# Mutating an antibody Fv against a Sphingomonas ASCH domain protein

The site on this ASCH domain-containing protein, from an unclassified Sphingomonas, posed a problem of mixed chemistry. Small hydrophobic side chains lay among acidic and basic ones, spread across strands, loops and helices. A binder had to cover the nonpolar patches without stripping water from charged groups and leaving them unpartnered.

Target sequence: MKRIGLKSAYFPLVANGQKRSTIRAGAKTDLVGPAMLVAGSQSIAIAISEVVVKPYAALTEDDARLDGFASLAELIAALESFYPYLGPADPVSILHFEPMEITR

Starting Fv: VH: EVQLVQSGAEVKKPGASVKVSCKASGFGLTSSYMHWVRQRPGQGLEWIGWIDLYSRETMFDPKFQGKARITVDASISTAYLELSRLRSDDTAVYYCSRRAGKYWGQGTLVTVSS VL: AVVMTQTPLSLPVTLGQPASISCKSSQSLLRSDGSTRLNWFQQRPGQSPKRLIYLVSMRSSGVPDRFSGSGSGTDFTLKISRVEAEDLGVYYCWQYSHDPSTFGQGTKLEIK

A model of the two together, with the target as the first chain:
Amino acid sequence: MKRIGLKSAYFPLVANGQKRSTIRAGAKTDLVGPAMLVAGSQSIAIAISEVVVKPYAALTEDDARLDGFASLAELIAALESFYPYLGPADPVSILHFEPMEITR
Amino acid sequence: EVQLVQSGAEVKKPGASVKVSCKASGFGLTSSYMHWVRQRPGQGLEWIGWIDLYSRETMFDPKFQGKARITVDASISTAYLELSRLRSDDTAVYYCSRRAGKYWGQGTLVTVSS
Amino acid sequence: AVVMTQTPLSLPVTLGQPASISCKSSQSLLRSDGSTRLNWFQQRPGQSPKRLIYLVSMRSSGVPDRFSGSGSGTDFTLKISRVEAEDLGVYYCWQYSHDPSTFGQGTKLEIK
Repeated sequence: MKRIGLKSAYFPLVANGQKRSTIRAGAKTDLVGPAMLVAGSQSIAIAISEVVVKPYAALTEDDARLDGFASLAELIAALESFYPYLGPADPVSILHFEPMEITR
Repeated sequence: EVQLVQSGAEVKKPGASVKVSCKASGFGLTSSYMHWVRQRPGQGLEWIGWIDLYSRETMFDPKFQGKARITVDASISTAYLELSRLRSDDTAVYYCSRRAGKYWGQGTLVTVSS
Repeated sequence: AVVMTQTPLSLPVTLGQPASISCKSSQSLLRSDGSTRLNWFQQRPGQSPKRLIYLVSMRSSGVPDRFSGSGSGTDFTLKISRVEAEDLGVYYCWQYSHDPSTFGQGTKLEIK
């Protein structure tokens, strides 16, 4: 199962369903499938159901809200912190995910 | 909550065109793929095509190539399926669907009769 | 195009009994990225399709655990461990590993 790092501040948003995507620099087309989001000692099983690639400059307010941010400006600030050399034409990948239901 | 709301039923004559709408609520038309699927009376699901809601690139099943067209008006969070040169065997319920089938519209009945 | 073949096309069952539906593809659905994009849908009479299973074996939220999916390559199975009255309808497999994506013909589940 793929392991995908997540800043610990975002873990509660994934757990409560407010964050249903994660955005990564580059064209990450090989990520569809089961995965584990990892924040330090915490983890959550997810399924990445769809990956969309677009230029960094093409991110929208709707993309930000799905990613768990209140605004595009907040998303961009976070992405600049993680990827300070990312230019407007560089690709980013939106990883759409759903919680894996664990049933008895 | 994400919902896909489609336009109402249509009655058309052979040779006409129809344009079915699919409006997204909640998160609007985020960057994803939208699929169009039809179901003729008493028959199974038939895939028509997809659109990349960002790039506007489309892909169709060969039998719909040149017959179907998919477009988007992002300002109103709405995608459209247009079918041309309608025949009686185009009578069907037409569905929009997103997120690999996680969300489905309620369907639009298009009736083609002479 | 990838042909998806479902068997059986009609499946009469007694309530409380198991049911199993096969879906076979004319080409492997394993992509170079390691994913297998095969979903199962249920369509009850007069309703839109509802996704039950995605990515072969992932159960959609709110779907009862009596539904399970399995398979790889070209051979896929949907199982219902104990059929209930609300399970009647038509079941479809759908592949989107390859363009054009394609559905199976459907399996009508009938309660005796």

Every structure and binding outcome here came from computation, and none was measured. Residues are numbered sequentially along each chain, not by an antibody numbering scheme. Each variant was built on the parent sequence, meaning the best design up to that point, and compared with it.

## Variant 1: light-chain Met58→Ile

With light-chain Met58→Ile, the Fv's predicted engagement with the target was enhanced. In CDR-L2, the methionine had rested on a nonpolar patch formed by target Pro34, Ala47 and Met100. Isoleucine kept the proline and alanine contacts but no longer reached Met100. Elsewhere, heavy-chain Lys102 gained a salt bridge to target Glu98.

A shorter, less flexible side chain may have been cheaper to hold against the patch, although the new salt bridge could also have contributed. Ile58 entered the parent sequence.

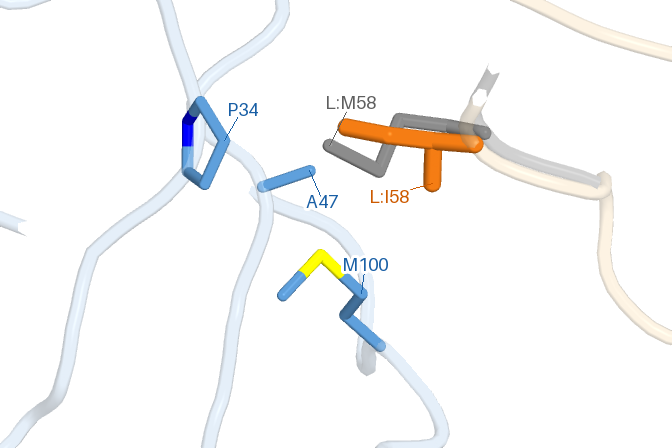
Light-chain Met58→Ile beside target Pro34, Ala47 and Met100, with the old side chain in gray, the new one in orange and target residues in blue. Each close-up shows one of several predicted models, with close polar atoms joined by dashes; some don't hold up in repeat predictions, and the text doesn't count them.

## Variant 2: heavy-chain Tyr54→Phe / light-chain Ser35→Ile

For heavy-chain Tyr54→Phe / light-chain Ser35→Ile, predicted affinity declined sharply. The CDR-H2 tyrosine had lain against target Lys54, Pro55 and Ala58, and the CDR-L1 serine against target Val32. The variant could not be placed reliably on the target, so its contacts were unknown.

Both mutations removed a hydroxyl, and isoleucine also added bulk beside the valine. Either could have been responsible, and neither was kept.

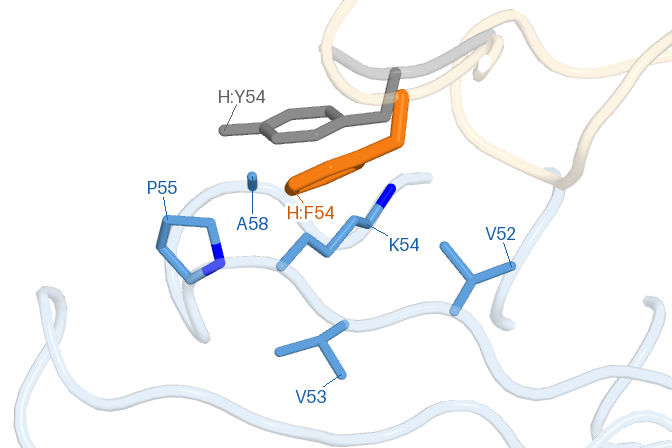
Heavy-chain Tyr54→Phe laid onto the parent's pose, near target Lys54, Pro55 and Ala58.

## Variant 3: heavy-chain Ser32→Trp

Grafting heavy-chain Ser32→Trp onto the parent sequence greatly loosened its modelled grip. This CDR-H1 serine had formed a hydrogen bond with target Glu50, and no dependable binding geometry emerged with tryptophan. The large indole probably could not fit where a small hydroxyl had met the carboxylate. Serine stayed.

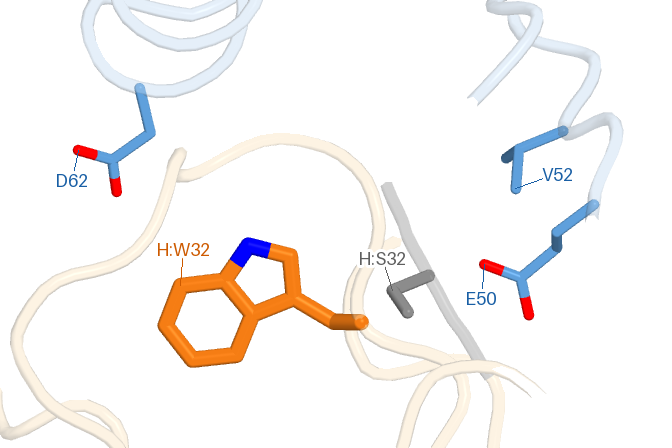
Heavy-chain Ser32→Trp laid onto the parent's pose, with target Glu50, Val52 and Asp62.

## Variant 4: heavy-chain Leu29→Phe

Heavy-chain Leu29→Phe was about neutral for predicted binding. Neither side chain at this CDR-H1 position made a lasting contact with the target. Nearby, heavy-chain Phe27 traded target Leu66 for Asp62, while light-chain Leu55 picked up target Gly33. These rearrangements apparently brought no net benefit, and the parent sequence was retained.

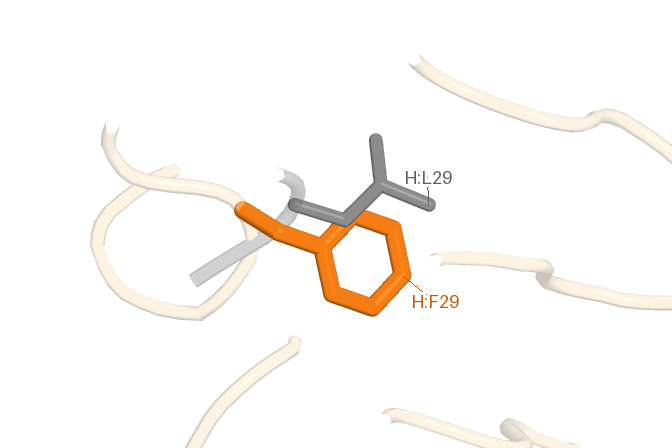
Heavy-chain Leu29→Phe, with no target residue close enough to be drawn.

## Variant 5: light-chain Ser35→Pro / Leu55→Tyr

Binding was computed for light-chain Ser35→Pro / Leu55→Tyr, and the pair hurt it badly. The original residues, in CDR-L1 and CDR-L2, had both touched target Val32. The variant gave no trustworthy complex. Proline could have distorted its loop, and tyrosine could have crowded the valine, but their effects were not separable here. Both were dropped.

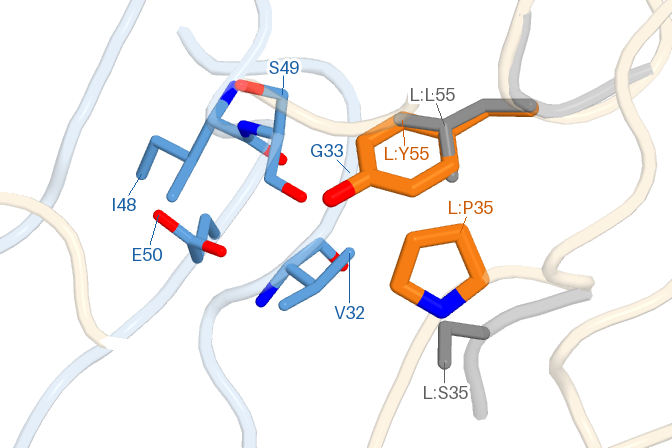
Light-chain Ser35→Pro / Leu55→Tyr laid onto the parent's pose, near target Val32, Gly33, Ile48, Ser49 and Glu50.

## Variant 6: heavy-chain Phe27→Ile / Arg99→Lys

In the modelled complex, heavy-chain Phe27→Ile / Arg99→Lys was a roughly affinity-neutral change. In CDR-H1, Phe27 had leaned on target Leu66, whereas isoleucine only grazed target Asp62. In CDR-H3, Arg99 had formed a salt bridge with target Glu50 and lain against target His96. Lysine lost the bridge but stayed against the histidine and hydrogen-bonded to it. Heavy-chain Ser31 also gained contact with target Lys54.

The new interactions may have offset the lost ones. The parent sequence was unchanged.

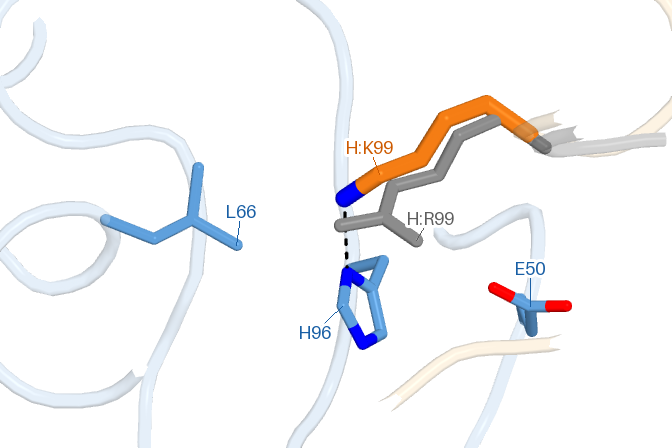
Heavy-chain Arg99→Lys with target Glu50, Leu66 and His96.

## Variant 7: heavy-chain Gly28→Ile / Lys102→Tyr

When the Fv took on heavy-chain Gly28→Ile / Lys102→Tyr, its predicted engagement was severely impaired. Gly28 in CDR-H1 had just brushed target Asp62, while Lys102 in CDR-H3 had lain along target Glu98 and formed a salt bridge with it. The variant's placement was too uncertain to assign contacts.

Tyrosine could not supply the positive charge, and isoleucine may have strained a backbone shape that suited glycine. Either might explain the loss, and both were discarded.

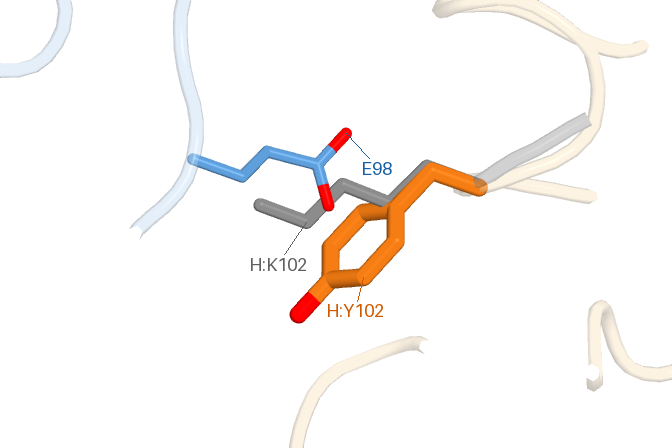
Heavy-chain Lys102→Tyr laid onto the parent's pose, beside target Glu98.

## Variant 8: light-chain Leu55→Phe

For light-chain Leu55→Phe, computed affinity fell steeply. Leucine had sat against target Val32, and with phenylalanine no reliable arrangement of the complex was found. Because the side chain remained hydrophobic, shape was the likelier cause: a broad, rigid ring may not have fitted the space. That reading also agreed with the tyrosine in variant 5. Leucine was kept.

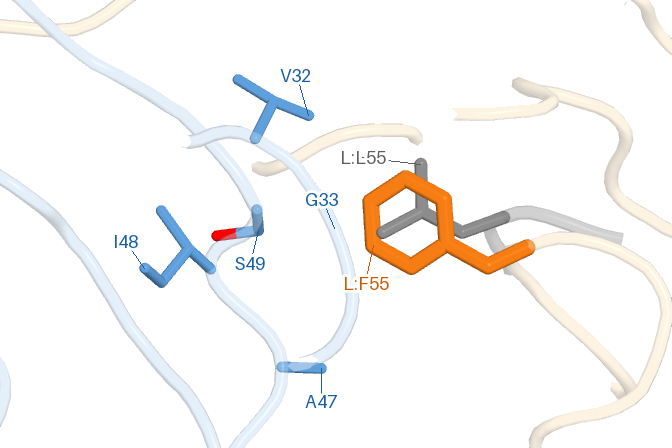
Light-chain Leu55→Phe with target Val32, Gly33, Ala47, Ile48 and Ser49.

## Variant 9: light-chain Arg37→Lys / Tyr54→Arg

Introducing light-chain Arg37→Lys / Tyr54→Arg left the predicted grip far weaker. Arg37 in CDR-L1 had made only glancing contact with target Val32, but the framework residue Tyr54 had covered target Ala47, Ser49 and Glu98. The variant yielded no convincing bound structure.

Although an arginine might have paired with the glutamate, it would also have replaced a ring over the alanine with a flexible, charged group. This was a plausible cause, though Lys37 could not be excluded. Neither mutation went forward.

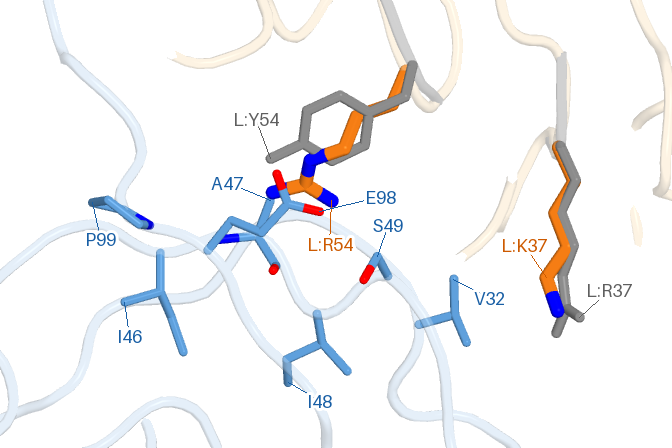
Light-chain Arg37→Lys / Tyr54→Arg laid onto the parent's pose, near target Val32, Ala47, Ser49 and Glu98.

## Variant 10: heavy-chain Leu53→Asp / light-chain Asp33→Asn

Heavy-chain Leu53→Asp / light-chain Asp33→Asn was favorable for predicted binding. Position 53 in CDR-H2 had no persistent target contact before or after. In CDR-L1, Asp33 had sat against target Asp30, bringing like charges together. Asparagine stayed there and added hydrogen bonds to the backbone of target Asp30 and Val32.

Its neighbours engaged too. Light-chain Arg31 formed a salt bridge with target Asp30, and light-chain Ser32 hydrogen-bonded to the same residue. Light-chain Ser35 exchanged its packing against target Val32 for a hydrogen bond to that residue's backbone. Meanwhile, light-chain Leu55 lost target Val32, and light-chain Ile58 lost target Ala47.

Replacing a repelled carboxylate with a hydrogen-bond donor offered a reasonable explanation, but Asn33 was not tested alone. Both mutations joined the parent sequence.

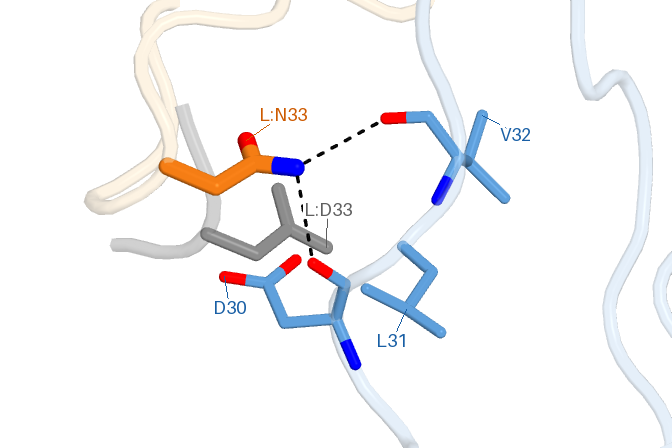
Light-chain Asp33→Asn with target Asp30, Leu31 and Val32, the earlier binder laid onto the new pose.

## Variant 11: light-chain Ser101→Gly

Light-chain Ser101→Gly neither helped nor hurt computed binding appreciably. This CDR-L3 position had no consistent contact with the target as either residue, so the hydroxyl probably contributed little to the interface. The mutation was not adopted.

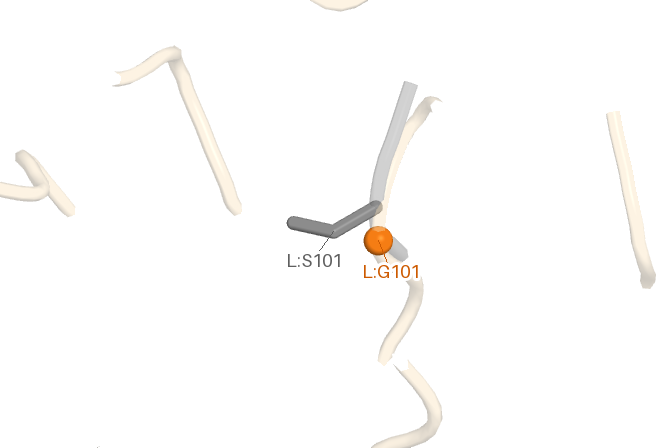
Light-chain Ser101→Gly, with no target residue near enough to be drawn.

## Variant 12: heavy-chain Leu29→Phe / light-chain Tyr54→Phe

Heavy-chain Leu29→Phe / light-chain Tyr54→Phe was predicted to be an affinity-enhancing change. Heavy-chain position 29 again made no stable target contact. In this parent, light-chain Tyr54 had touched target Ala47 and Glu98. Phenylalanine held both and added target Ser49, while light-chain Ile58 regained target Ala47.

Losing the hydroxyl may have let the ring settle more closely. The neutral result for Leu29→Phe in variant 4 pointed toward the light-chain mutation, but it came from an earlier parent, so a joint effect remained possible. Both were carried forward.

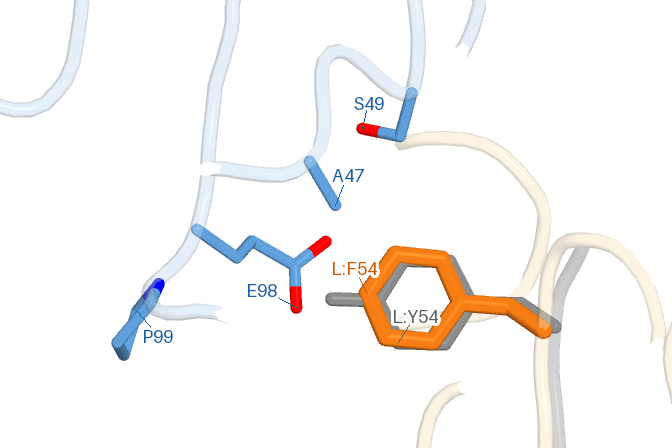
Light-chain Tyr54→Phe with target Ala47, Ser49, Glu98 and Pro99.

## Variant 13: heavy-chain Tyr54→Thr

With heavy-chain Tyr54→Thr, the expected engagement was impaired. Tyrosine had spanned target Lys54, Pro55 and Ala58. Threonine touched the lysine and hydrogen-bonded to it, but fell short of the proline and alanine. The new bond apparently did not repay the lost nonpolar contact, and tyrosine stayed.

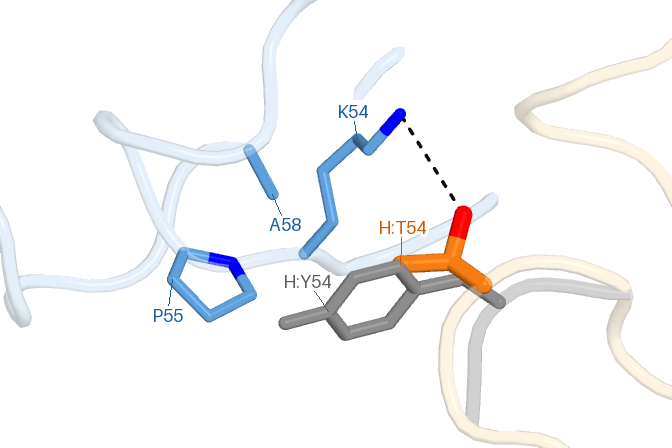
Heavy-chain Tyr54→Thr with target Lys54, Pro55 and Ala58.

## Variant 14: heavy-chain Arg99→Tyr / light-chain Tyr96→Ser

For heavy-chain Arg99→Tyr / light-chain Tyr96→Ser, modelled affinity declined. Heavy-chain Tyr99 still lay against target His96 but lacked arginine's salt bridge to target Glu50. In CDR-L3, Tyr96 had hydrogen-bonded to the backbone of target Ser49, whereas serine made no sustained contact. The backbone of heavy-chain Ala100 gained a hydrogen bond to target Glu50, and heavy-chain Ser31 lost its bond to target Asp63.

The polar losses probably outweighed the gain. The salt bridge could not take all the blame, since variant 6 had lost it without a net penalty. The parent sequence stood.

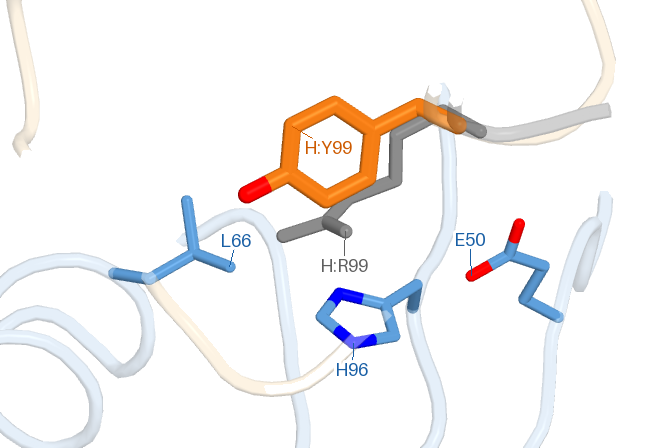
Heavy-chain Arg99→Tyr with target Glu50, Leu66 and His96.

## Variant 15: heavy-chain Tyr54→Ile

Placing heavy-chain Tyr54→Ile in the parent sequence drastically loosened its predicted grip. Isoleucine kept target Lys54 but lost Pro55 and Ala58, while heavy-chain Thr30 gained contact with target Leu66. Like threonine, isoleucine lacked the ring's reach. It also offered no hydrogen bond in return, which may explain the larger loss. It was not kept.

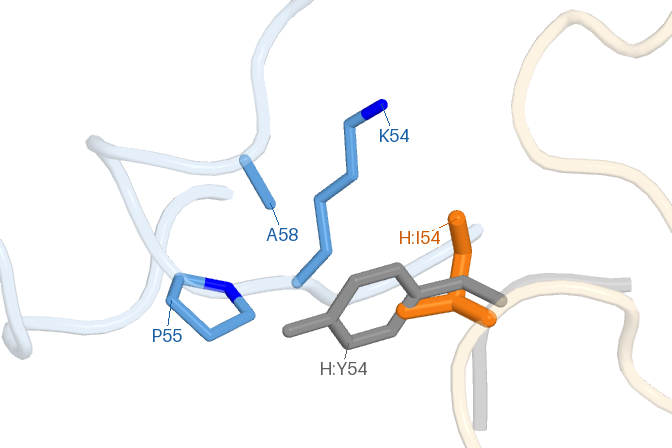
Heavy-chain Tyr54→Ile with target Lys54, Pro55 and Ala58.

## The resulting design

The best design was variant 12, whose predicted binding was far better than that of the starting Fv. It carried heavy-chain Leu29→Phe / Leu53→Asp and light-chain Asp33→Asn / Tyr54→Phe / Met58→Ile.

Final Fv: VH: EVQLVQSGAEVKKPGASVKVSCKASGFGFTSSYMHWVRQRPGQGLEWIGWIDDYSRETMFDPKFQGKARITVDASISTAYLELSRLRSDDTAVYYCSRRAGKYWGQGTLVTVSS VL: AVVMTQTPLSLPVTLGQPASISCKSSQSLLRSNGSTRLNWFQQRPGQSPKRLIFLVSIRSSGVPDRFSGSGSGTDFTLKISRVEAEDLGVYYCWQYSHDPSTFGQGTKLEIK

Its interface was modelled with confidence. Light-chain Ile58 lay against target Ala47 and Met100, and light-chain Leu55 against target Gly33. Among positions never mutated, light-chain Arg51 and Arg59 formed salt bridges with target Glu98 and Glu101, respectively, and heavy-chain Ser31 hydrogen-bonded to target Lys54, Asp63 and His96.

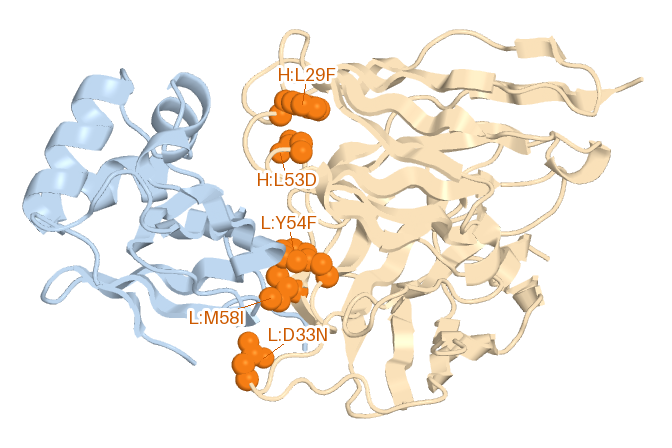
The whole final complex, with the target in pale blue, the binder in pale orange and side chains that differ from the start as orange spheres.

## What this target wants from a binder

Over the nonpolar patches, the predictions favored closely matched shapes. These were light-chain Phe54 and Ile58 around target Ala47, leucine at light-chain position 55, and a tyrosine at heavy-chain position 54 long enough to reach target Pro55 and Ala58.

Around the acidic residues, they favored hydrogen-bond donors and positive charge. The best design set neutral light-chain Asn33 beside target Asp30, heavy-chain Ser32 and Arg99 at target Glu50, and heavy-chain Lys102 and light-chain Arg51 at target Glu98. Lysine was also tolerated at heavy-chain position 99 in a paired variant.

The clearest predicted liabilities were tryptophan at heavy-chain position 32, an aromatic ring at light-chain position 55, and short, branched residues at heavy-chain position 54. Paired variants argued less directly against replacing light-chain Ser35, light-chain Tyr96 or heavy-chain Lys102, and against putting a charge at light-chain position 54.